# Side-chain swaps in a minibinder against ribose-5-phosphate isomerase B

The target was ribose-5-phosphate isomerase B from Mycoplasmatota: MNNKTVYITSDHAGYDRKIEIAKELEKEGYKVILEGAKNGTDSVSYSEIGIDFTKKFLKDKNENNLYVALCGSGIGISIALNRFKKIRCARVTSEEEARLAKLHNNANILCFGGRLVTTEDALKMFHIWENTTFEGGRHIKRIETLETVGEK

The starting minibinder was: SLEEQIRNVRSNIRNYESNAREAYRKLRKARRAGDKDSIKYFGKRYRRLVREAREARRQLRRLLRRARRAAQ

Folding the sequences together gives this model.
Amino acid sequence: MNNKTVYITSDHAGYDRKIEIAKELEKEGYKVILEGAKNGTDSVSYSEIGIDFTKKFLKDKNENNLYVALCGSGIGISIALNRFKKIRCARVTSEEEARLAKLHNNANILCFGGRLVTTEDALKMFHIWENTTFEGGRHIKRIETLETVGEK
Amino acid sequence: SLEEQIRNVRSNIRNYESNAREAYRKLRKARRAGDKDSIKYFGKRYRRLVREAREARRQLRRLLRRARRAAQ
């Protein structure tokens, strides 16, 4: 039984997909903590949502916790999250992208477009990302270079 | 609840130990390949994960003692 905690956030455009993903993950035994938009109609800024989610990620000492973000296309929230040195947010649209997000890039936040992926596909990509391990090797220096820039 | 805390700590221990084994496998691979960056990275990761597992096991022992007292 999975007992990991998943933090999942969205703006209003990603809200419905966030809720569907959360319900399915709970059935699988995850503890899911919902952040961001409280409904799908009241507009909230993906920029503010991203900043708040980053604060939670940076305070979290438990590397076993998993972080997922959505907006309508996934593009805006991933741009917002990736302004920060320690964030490696990967917006993914395929199983191969989810695998490479972890394998080559050690992505620490997985991101979807709520209007662009089905709940079934998002769950497949989530599990691939969760269960893939970072390869290391030549990618280590690349990640270290990225961490020399961005907001703290 | 105390029961939820115990379940969470046990889950964390399993994950830290599993991740430590994987880091150790990658460390051995890196040593065979002479890959200095990977040796440093997975060595640090392995040592940290072992430390986290040890700390979580100490926490579990405290929680189990509390659970036994609460059952008396």
């Amino acid at each position: 039984m999975n007992n990991k905690t998943v933090y999942i956030t969205s703006d209003h455009a990603g809200y419905d997909r966030k809720i569907e993903i959360a319900k399915e993950l709970e059935k699988e035994g995850y503890k899911v903590i919902l952040e961001g938009a409280k409904n799908g109609t009241d507009s909230v800024s993906y920029s503010e949502i991203g900043i708040d989610f980053t604060k939670k990620f940076l305070k979290d000492k438990n590397e076993n916790n998993l972080y997922v973000a959505l907006c309508g296309s996934g593009i805006g929230i991933s741009i917002a999250l990736n302004r920060f040195k320690k964030i490696r947010c990967a917006r993914v649209t395929s199983e191969e992208e989810a695998r490479l997000a972890k394998l080559h890039n050690n992505a620490n936040i997985l991101c979807f477009g709520g209007r662009l992926v089905t709940t079934e596909d998002a769950l497949k990509m989530f599990h691939i990302w969760e269960n893939t391990t970072f390869e290391g090797g030549r990618h280590i220096k690349r990640i270290e270079t990225l961490e020399t820039v961005g907001e703290k | 609840s105390l029961e939820e805390q115990i379940r969470n700590v046990r889950s964390n221990i399993r994950n830290y130990e599993s991740n430590a084994r994987e880091a150790y496998r990658k460390l051995r691979k890196a040593r065979r390949a002479g890959d200095k960056d990977s040796i440093k990275y997975f060595g640090k990761r392995y040592r940290r994960l072992v430390r986290e597992a040890r700390e979580a096991r100490r926490q579990l022992r405290r929680l189990l003692r509390r659970a036994r007292r609460a059952a008396q």

All structures and binding outcomes described here were computational predictions, and none was measured.

## Step 1: methionine in place of Lys26

The variant with methionine in place of Lys26, in the binder's first helix, was predicted to bind better than the starting design. Lysine had rested against target Thr133; methionine also reached target Glu135, and binder Glu22 gained a hydrogen bond to Thr133. A flexible, uncharged chain probably fitted this loop more snugly. The variant became the template, the best design so far and the basis for further swaps.

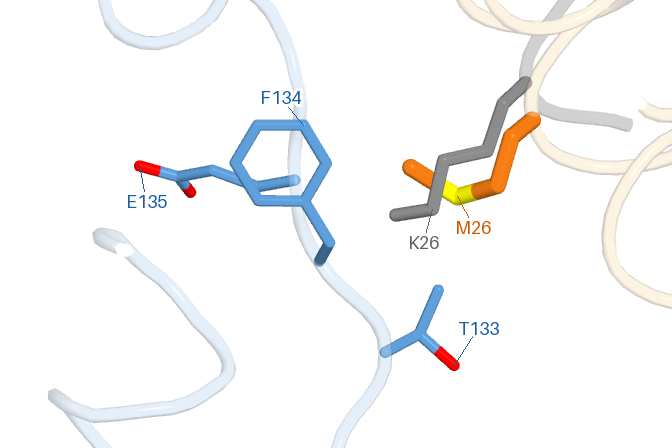
Methionine (orange) in place of Lys26 (gray), with target Thr133, Phe134 and Glu135 (blue). The close-ups each come from a single predicted structure, whose polar contacts are dashed; the text counts only contacts that most of the models share.

## Step 2: glutamine in place of Asn15, asparagine in place of Glu52

With these swaps, predicted recognition of the target improved, and both were kept. Binder Gln15 lay against target Lys4 and Asn64, as asparagine had. In the second helix, Asn52 grazed target Glu63, whereas glutamate had made no lasting contact. Longer reach at 15 or less negative charge near Glu63 could have helped.

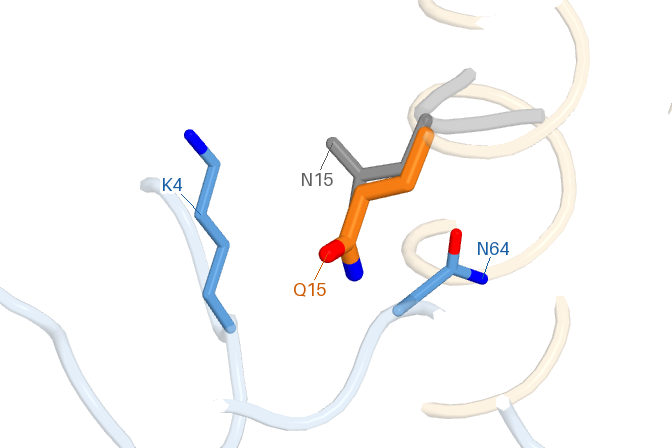
Glutamine in place of Asn15, with target Lys4 and Asn64.

## Step 3: serine in place of Asp35, tyrosine in place of Phe42

When this pair entered the template, modelled binding declined sharply, and neither was retained. Binder position 35, in the loop between the helices, still brushed target Gly137. Phe42 had lain along target Phe134, Glu135 and Gly136, while tyrosine traded that packing for a hydrogen bond to the Phe134 backbone. Its hydroxyl may have displaced the ring, although the loop swap could also have been responsible.

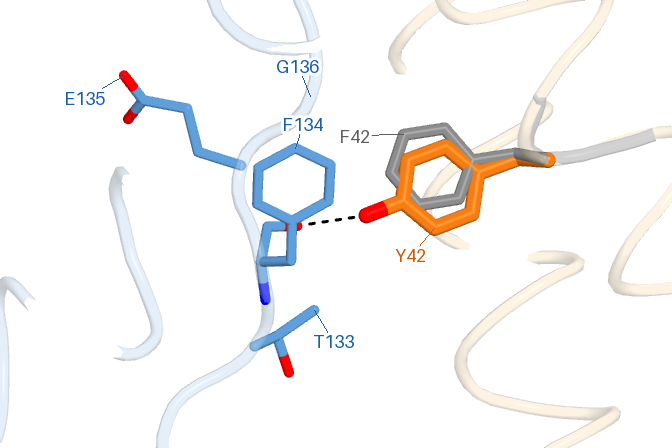
Tyrosine in place of Phe42, with target Thr133 through Gly136.

## Step 4: tryptophan in place of Tyr41

With tryptophan at this second-helix position, the complex was predicted to stay about as strong, and the template kept tyrosine. Both rings packed against target Phe134 and Ile140, but tryptophan lacked the hydrogen bond to target Asn106. Its broader surface may have offset that loss.

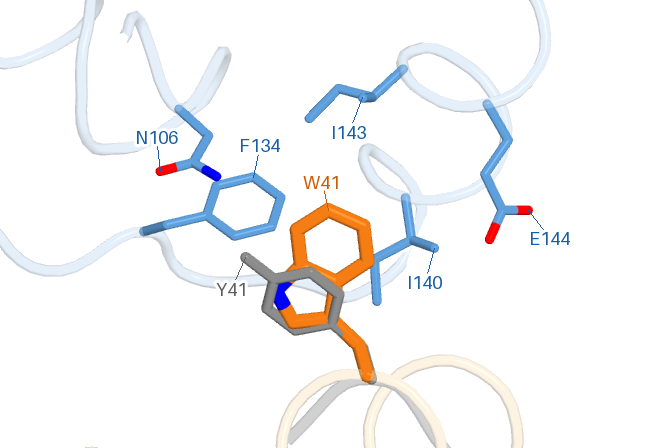
Tryptophan in place of Tyr41, with target Asn106, Phe134 and Ile140.

## Step 5: alanine in place of Asp35

Alanine at binder position 35 greatly reduced computed target engagement and was discarded. Aspartate had only skimmed target Gly137, yet the variant could not be placed reliably on the target. So faint a contact did not explain the loss; aspartate perhaps helped shape the binder's loop.

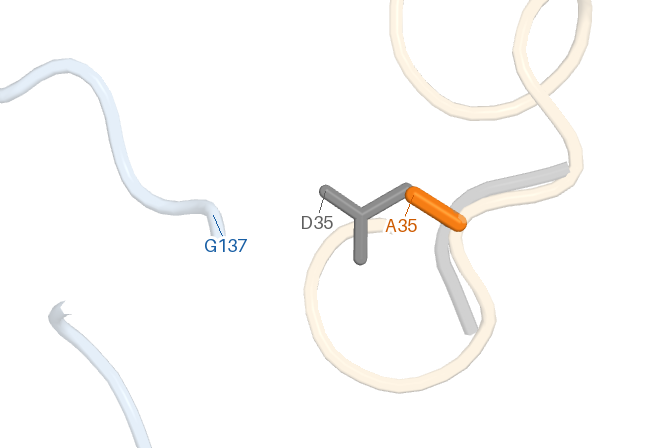
Alanine in place of Asp35, overlaid on the template's pose near target Gly137.

## Step 6: glutamate in place of Asp37, methionine in place of Arg45

This second-helix variant was predicted to bind far worse and was set aside. Binder Asp37 had formed a salt bridge with target Lys141; the longer glutamate kept only the packing and brought its charge near target Glu144. Met45 gave up arginine's salt bridge to target Glu63. Lost attraction and new repulsion plausibly combined.

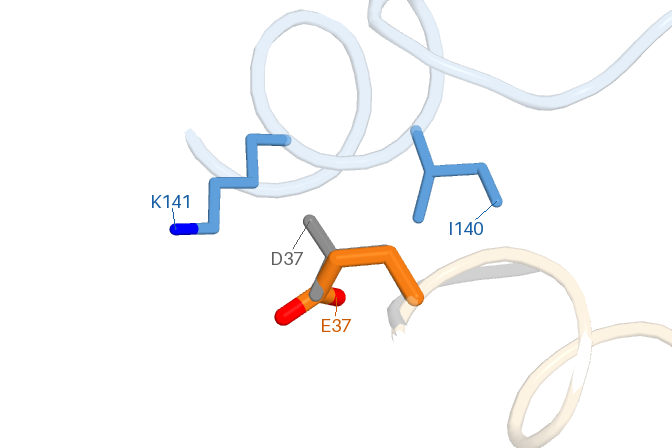
Glutamate in place of Asp37, with target Ile140 and Lys141.

## Step 7: asparagine in place of Ser11, leucine in place of Glu22

Once these first-helix swaps were made, predicted recognition deteriorated severely, so the template stood. Binder Asn11 still touched target Asn3 but lacked serine's hydrogen bonds to the backbone of target Asn2 and Asn3. Leu22 likewise met target Thr133 without glutamate's hydrogen bond. Packing apparently could not replace polar interactions at one or both sites.

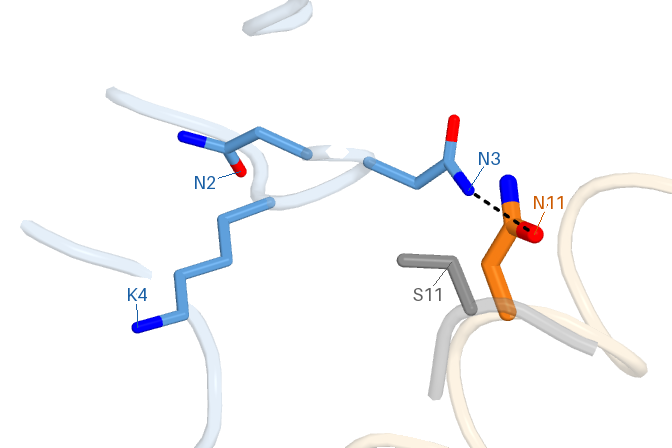
Asparagine in place of Ser11, with target Asn2, Asn3 and Lys4.

## Step 8: phenylalanine in place of Tyr16

When phenylalanine was introduced here in the first helix, modelled binding held steady, and the swap was not adopted. The ring stayed against target Asn64, while the hydrogen bond to target Asn62 disappeared, suggesting that the hydroxyl added little in this template.

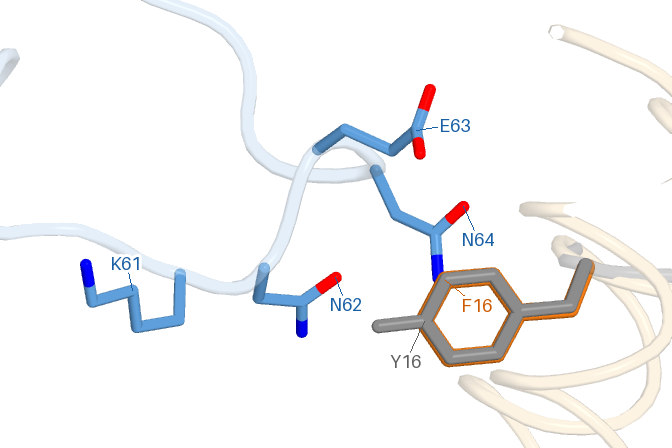
Phenylalanine in place of Tyr16, with target Lys61 through Asn64.

## Step 9: glutamate in place of Gln5, lysine in place of Glu22

Owing to these first-helix swaps, the predicted complex strengthened, and the variant became the template. Binder position 5 made no steady contact before or after. Lys22 only grazed target Thr133, giving up glutamate's hydrogen bond, but binder Arg14 gained one to the backbone of target Asn2. The benefit may have been indirect, and neither swap could be credited alone.

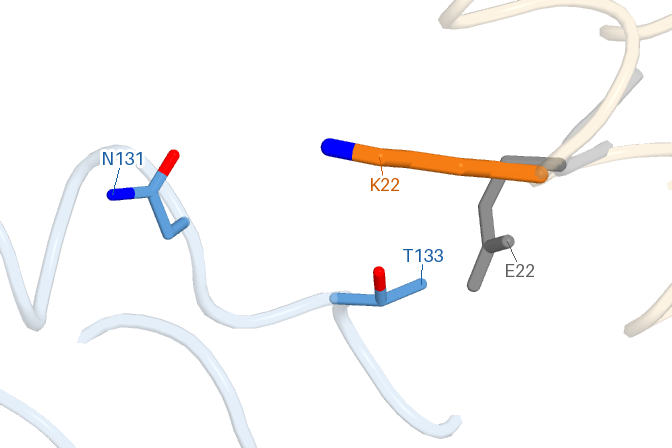
Lysine in place of Glu22, with target Asn131 and Thr133.

## Step 10: histidine in place of Asn12, phenylalanine in place of Tyr16

Together these swaps left computed engagement far below the template's, and both were dropped. Binder His12 kept a hydrogen bond to target Asn62 but lost the backbone-mediated bond to target Asn64. Phe16 packed against both without hydrogen bonding, and binder Ser11 and Arg14 released the backbone of target Asn2. Since phenylalanine had been tolerated earlier, the bulkier histidine was the likelier cause.

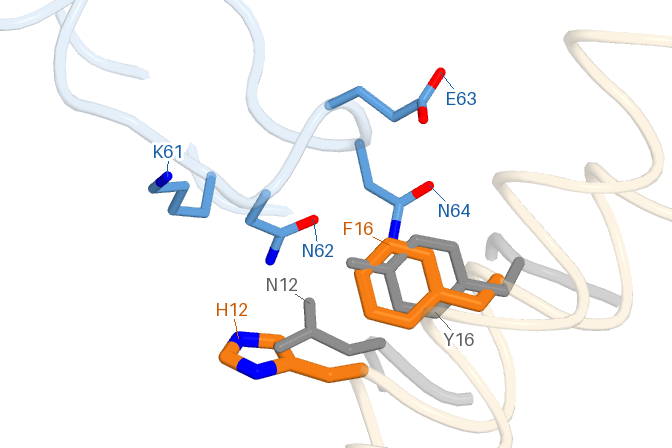
Histidine in place of Asn12 and phenylalanine in place of Tyr16, with target Lys61 through Asn64.

## Step 11: asparagine in place of Gln15, glutamine in place of Asn52

This variant was predicted to bind far worse and was not kept. Binder Asn15 still met target Lys4 and Asn64, Gln52 bonded to the backbone of target Lys61, and binder Arg48 gained packing against target Glu63. However, binder Ser11 and Arg14 lost their bonds to target Asn2, which may have outweighed those gains.

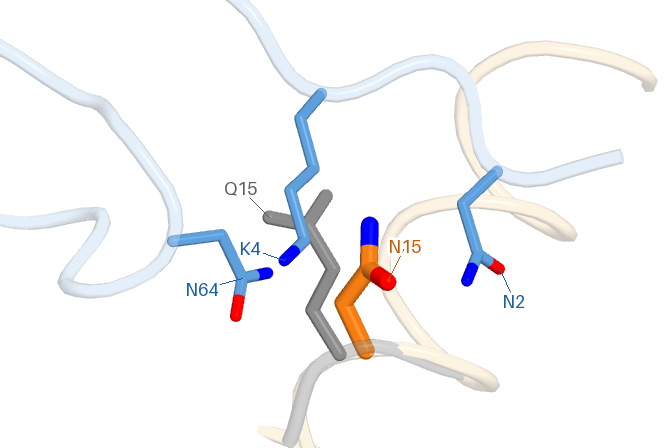
Asparagine in place of Gln15, with target Asn2, Lys4 and Asn64.

## Step 12: asparagine in place of Gln15, phenylalanine in place of Tyr16

With both swaps made, predicted recognition deteriorated, leaving the template unchanged. Both positions kept their packing, but the hydrogen bonds from position 16 to target Asn62 and from binder Ser11 and Arg14 to target Asn2 vanished. Packing against target Glu63 passed from binder Leu49 to Arg48. The parallel with step 11 suggested that shortening residue 15 unsettled the first helix's fit.

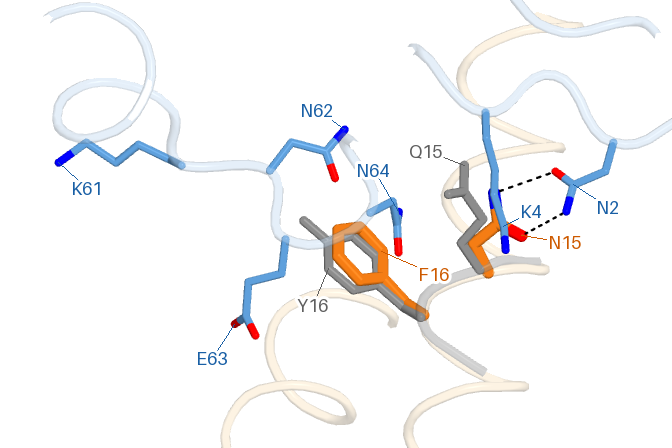
Asparagine in place of Gln15 and phenylalanine in place of Tyr16, with target Lys4, Asn62 and Asn64.

## Step 13: asparagine in place of Phe42, phenylalanine in place of Arg45

When this pair was introduced, modelled binding fell steeply, and it was rejected. No dependable bound arrangement emerged. The swaps removed both the binder ring that had covered target Phe134 through Gly136 and the charge that had paired with target Glu63; either loss might have sufficed.

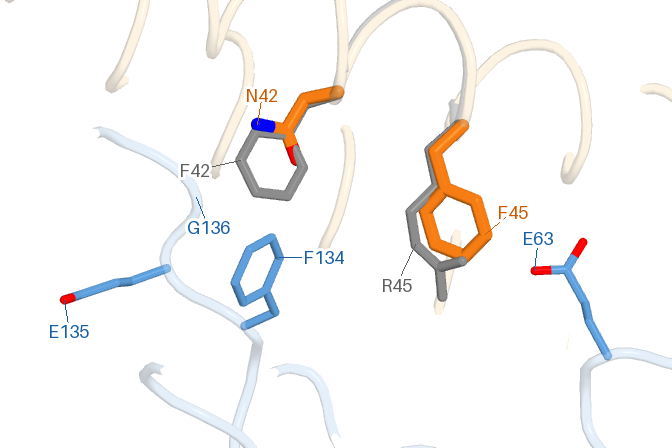
Asparagine in place of Phe42 and phenylalanine in place of Arg45, overlaid on the template's pose, with target Glu63 and Phe134 through Gly136.

## Step 14: tryptophan in place of Tyr41

With tryptophan placed in the newer template, the predicted complex weakened, so tyrosine stayed. As before, packing against target Phe134 and Ile140 survived and the bond to target Asn106 did not. Binder Asn52 gained a hydrogen bond to target Glu63, while Arg14 lost its bond to target Asn2. That bond had been absent from the template of step 4, which might explain the different outcomes.

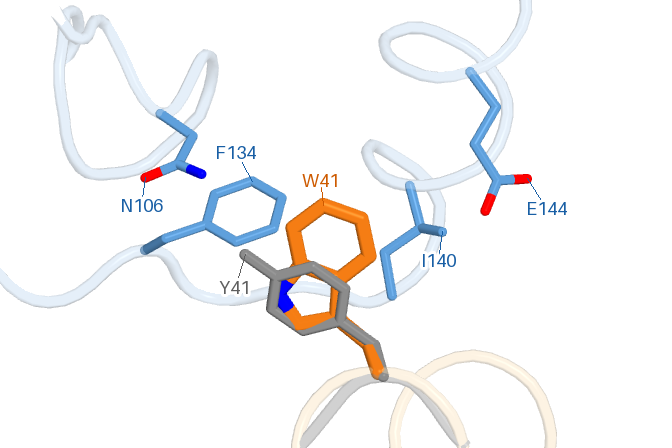
Tryptophan in place of Tyr41, with target Asn106, Phe134, Ile140 and Glu144.

## Step 15: asparagine in place of Asp37, lysine in place of Phe42

These swaps reduced computed engagement greatly and were discarded. The binder's position on the target became uncertain. Asparagine lacked the charge that had paired with target Lys141, and lysine offered no flat face for target Phe134 through Gly136, so both were plausible causes.

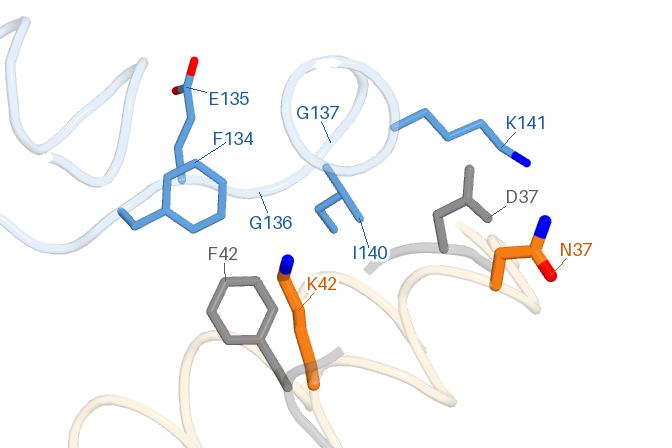
Asparagine in place of Asp37 and lysine in place of Phe42, overlaid on the template's pose, with target Phe134 through Gly137 and Lys141.

## Step 16: histidine in place of Asn12, isoleucine in place of Met26

The resulting variant was expected to bind far worse and was not retained. Binder His12 merely brushed target Asn62, without asparagine's hydrogen bonds, and the bonds to target Asn2 disappeared. Ile26 only skimmed target Thr133 and Phe134, perhaps because its shorter, branched chain could not reproduce methionine's packing.

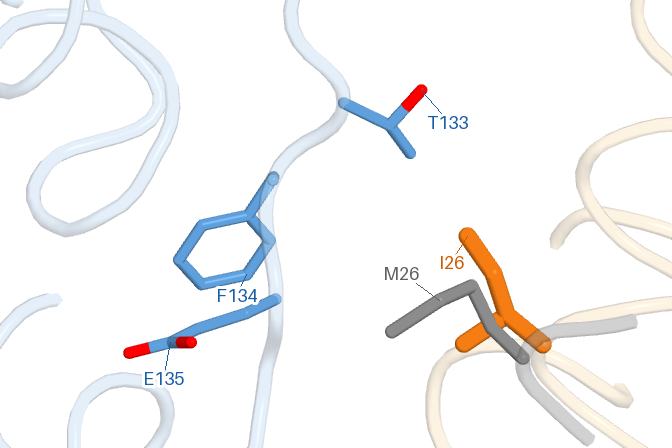
Isoleucine in place of Met26, with target Thr133, Phe134 and Glu135.

## Step 17: valine in place of Lys22

Once valine occupied binder position 22, predicted recognition deteriorated drastically, so lysine stayed. The variant had no reliable placement, which lysine's slight contact with target Thr133 did not explain. Valine suits helices poorly, but leucine's showing in step 7 hinted that polarity might also matter.

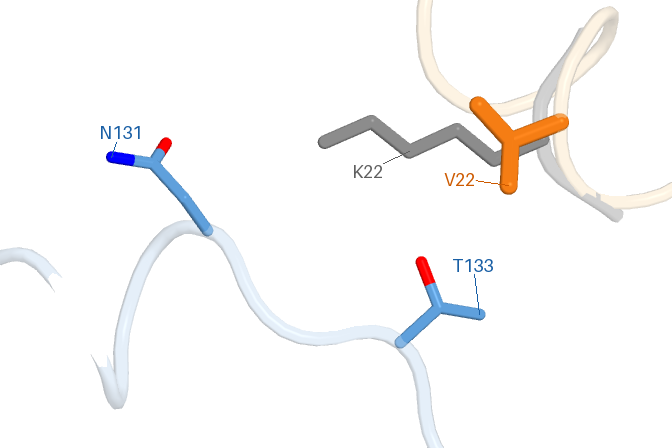
Valine in place of Lys22, overlaid on the template's pose, with target Asn131 and Thr133.

## Step 18: asparagine in place of Gln15, alanine in place of Met26

When these swaps entered the template, modelled binding declined sharply, and neither was kept. Binder Ala26, presumably too short, lost contact with target Thr133 and Glu135. Asn15 retained its packing, but the bonds to target Asn2 again disappeared. A new hydrogen bond from binder Asn52 to target Glu63 apparently did not compensate.

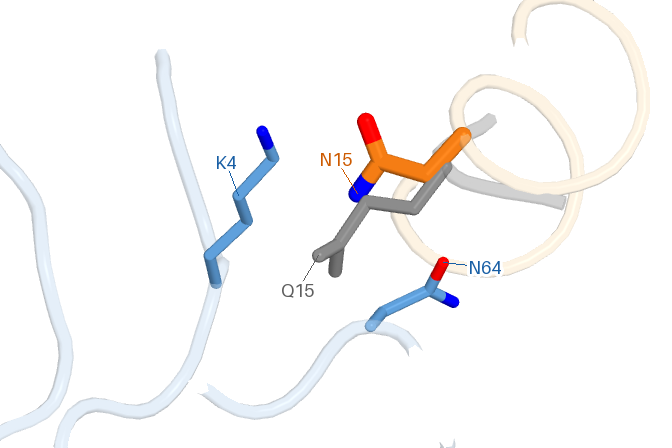
Asparagine in place of Gln15, with target Lys4 and Asn64.

## Step 19: isoleucine in place of Glu4, histidine in place of Arg7

Owing to these swaps near the binder's amino terminus, the predicted complex weakened, and the template stood. Ile4 lost glutamate's faint contact with target Lys31, while His7 hydrogen-bonded to target Asn3, which arginine had only grazed. Binder Ser11 and Arg14 lost their bonds to target Asn2, possibly the greater cost.

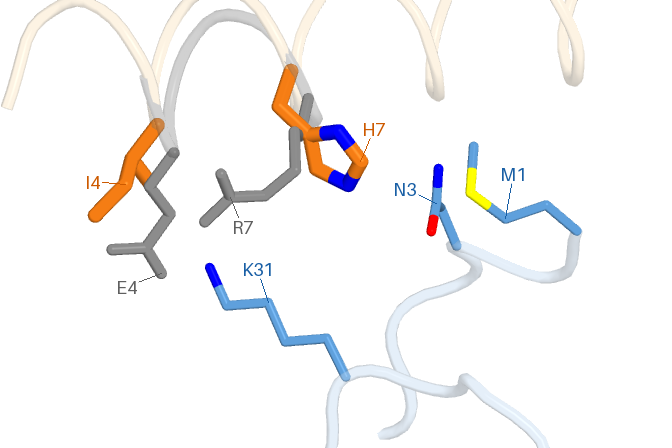
Isoleucine in place of Glu4 and histidine in place of Arg7, with target Met1, Asn3 and Lys31.

## The resulting design

The best design was the template from step 9, carrying Glu5, Gln15, Lys22, Met26 and Asn52. It was predicted to bind far better than the starting design, through a confidently modelled interface.

Its sequence was: SLEEEIRNVRSNIRQYESNARKAYRMLRKARRAGDKDSIKYFGKRYRRLVRNAREARRQLRRLLRRARRAAQ

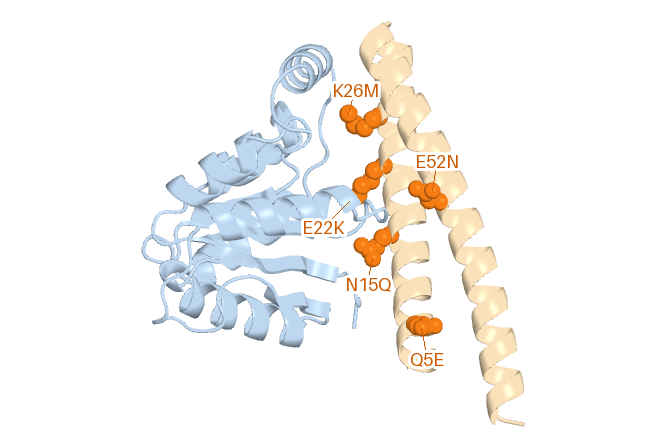
The final complex, with the target pale blue, the binder pale orange and side chains differing from the start as orange spheres.

## What the target wanted from a binder

On the binder's first helix, the predictions favored polar side chains facing the target's asparagine-rich loops: small Ser11 and long Arg14 at the backbone of target Asn2, and Asn12, Gln15 and an aromatic residue 16 around target Asn62 and Asn64. They also favored flexible methionine at 26 against target Thr133 and Glu135.

On the second helix, they favored short, acidic Asp37 opposite target Lys141, Tyr41 against target Asn106, Phe134 and Ile140, an unsubstituted Phe42 ring along target Phe134 through Gly136, and arginines at 45 and 48 opposite target Glu63. Many of these preferences rested on paired swaps, and Arg48 was never varied.

The predictions argued against enlarging binder residues 11 or 12, shortening 15 or 26, breaking the salt bridges, or trading the bonds to target Asn2 for new contacts elsewhere. They also disfavored alanine in place of Asp35 and valine in place of Lys22, although the residues replaced had scarcely touched the target.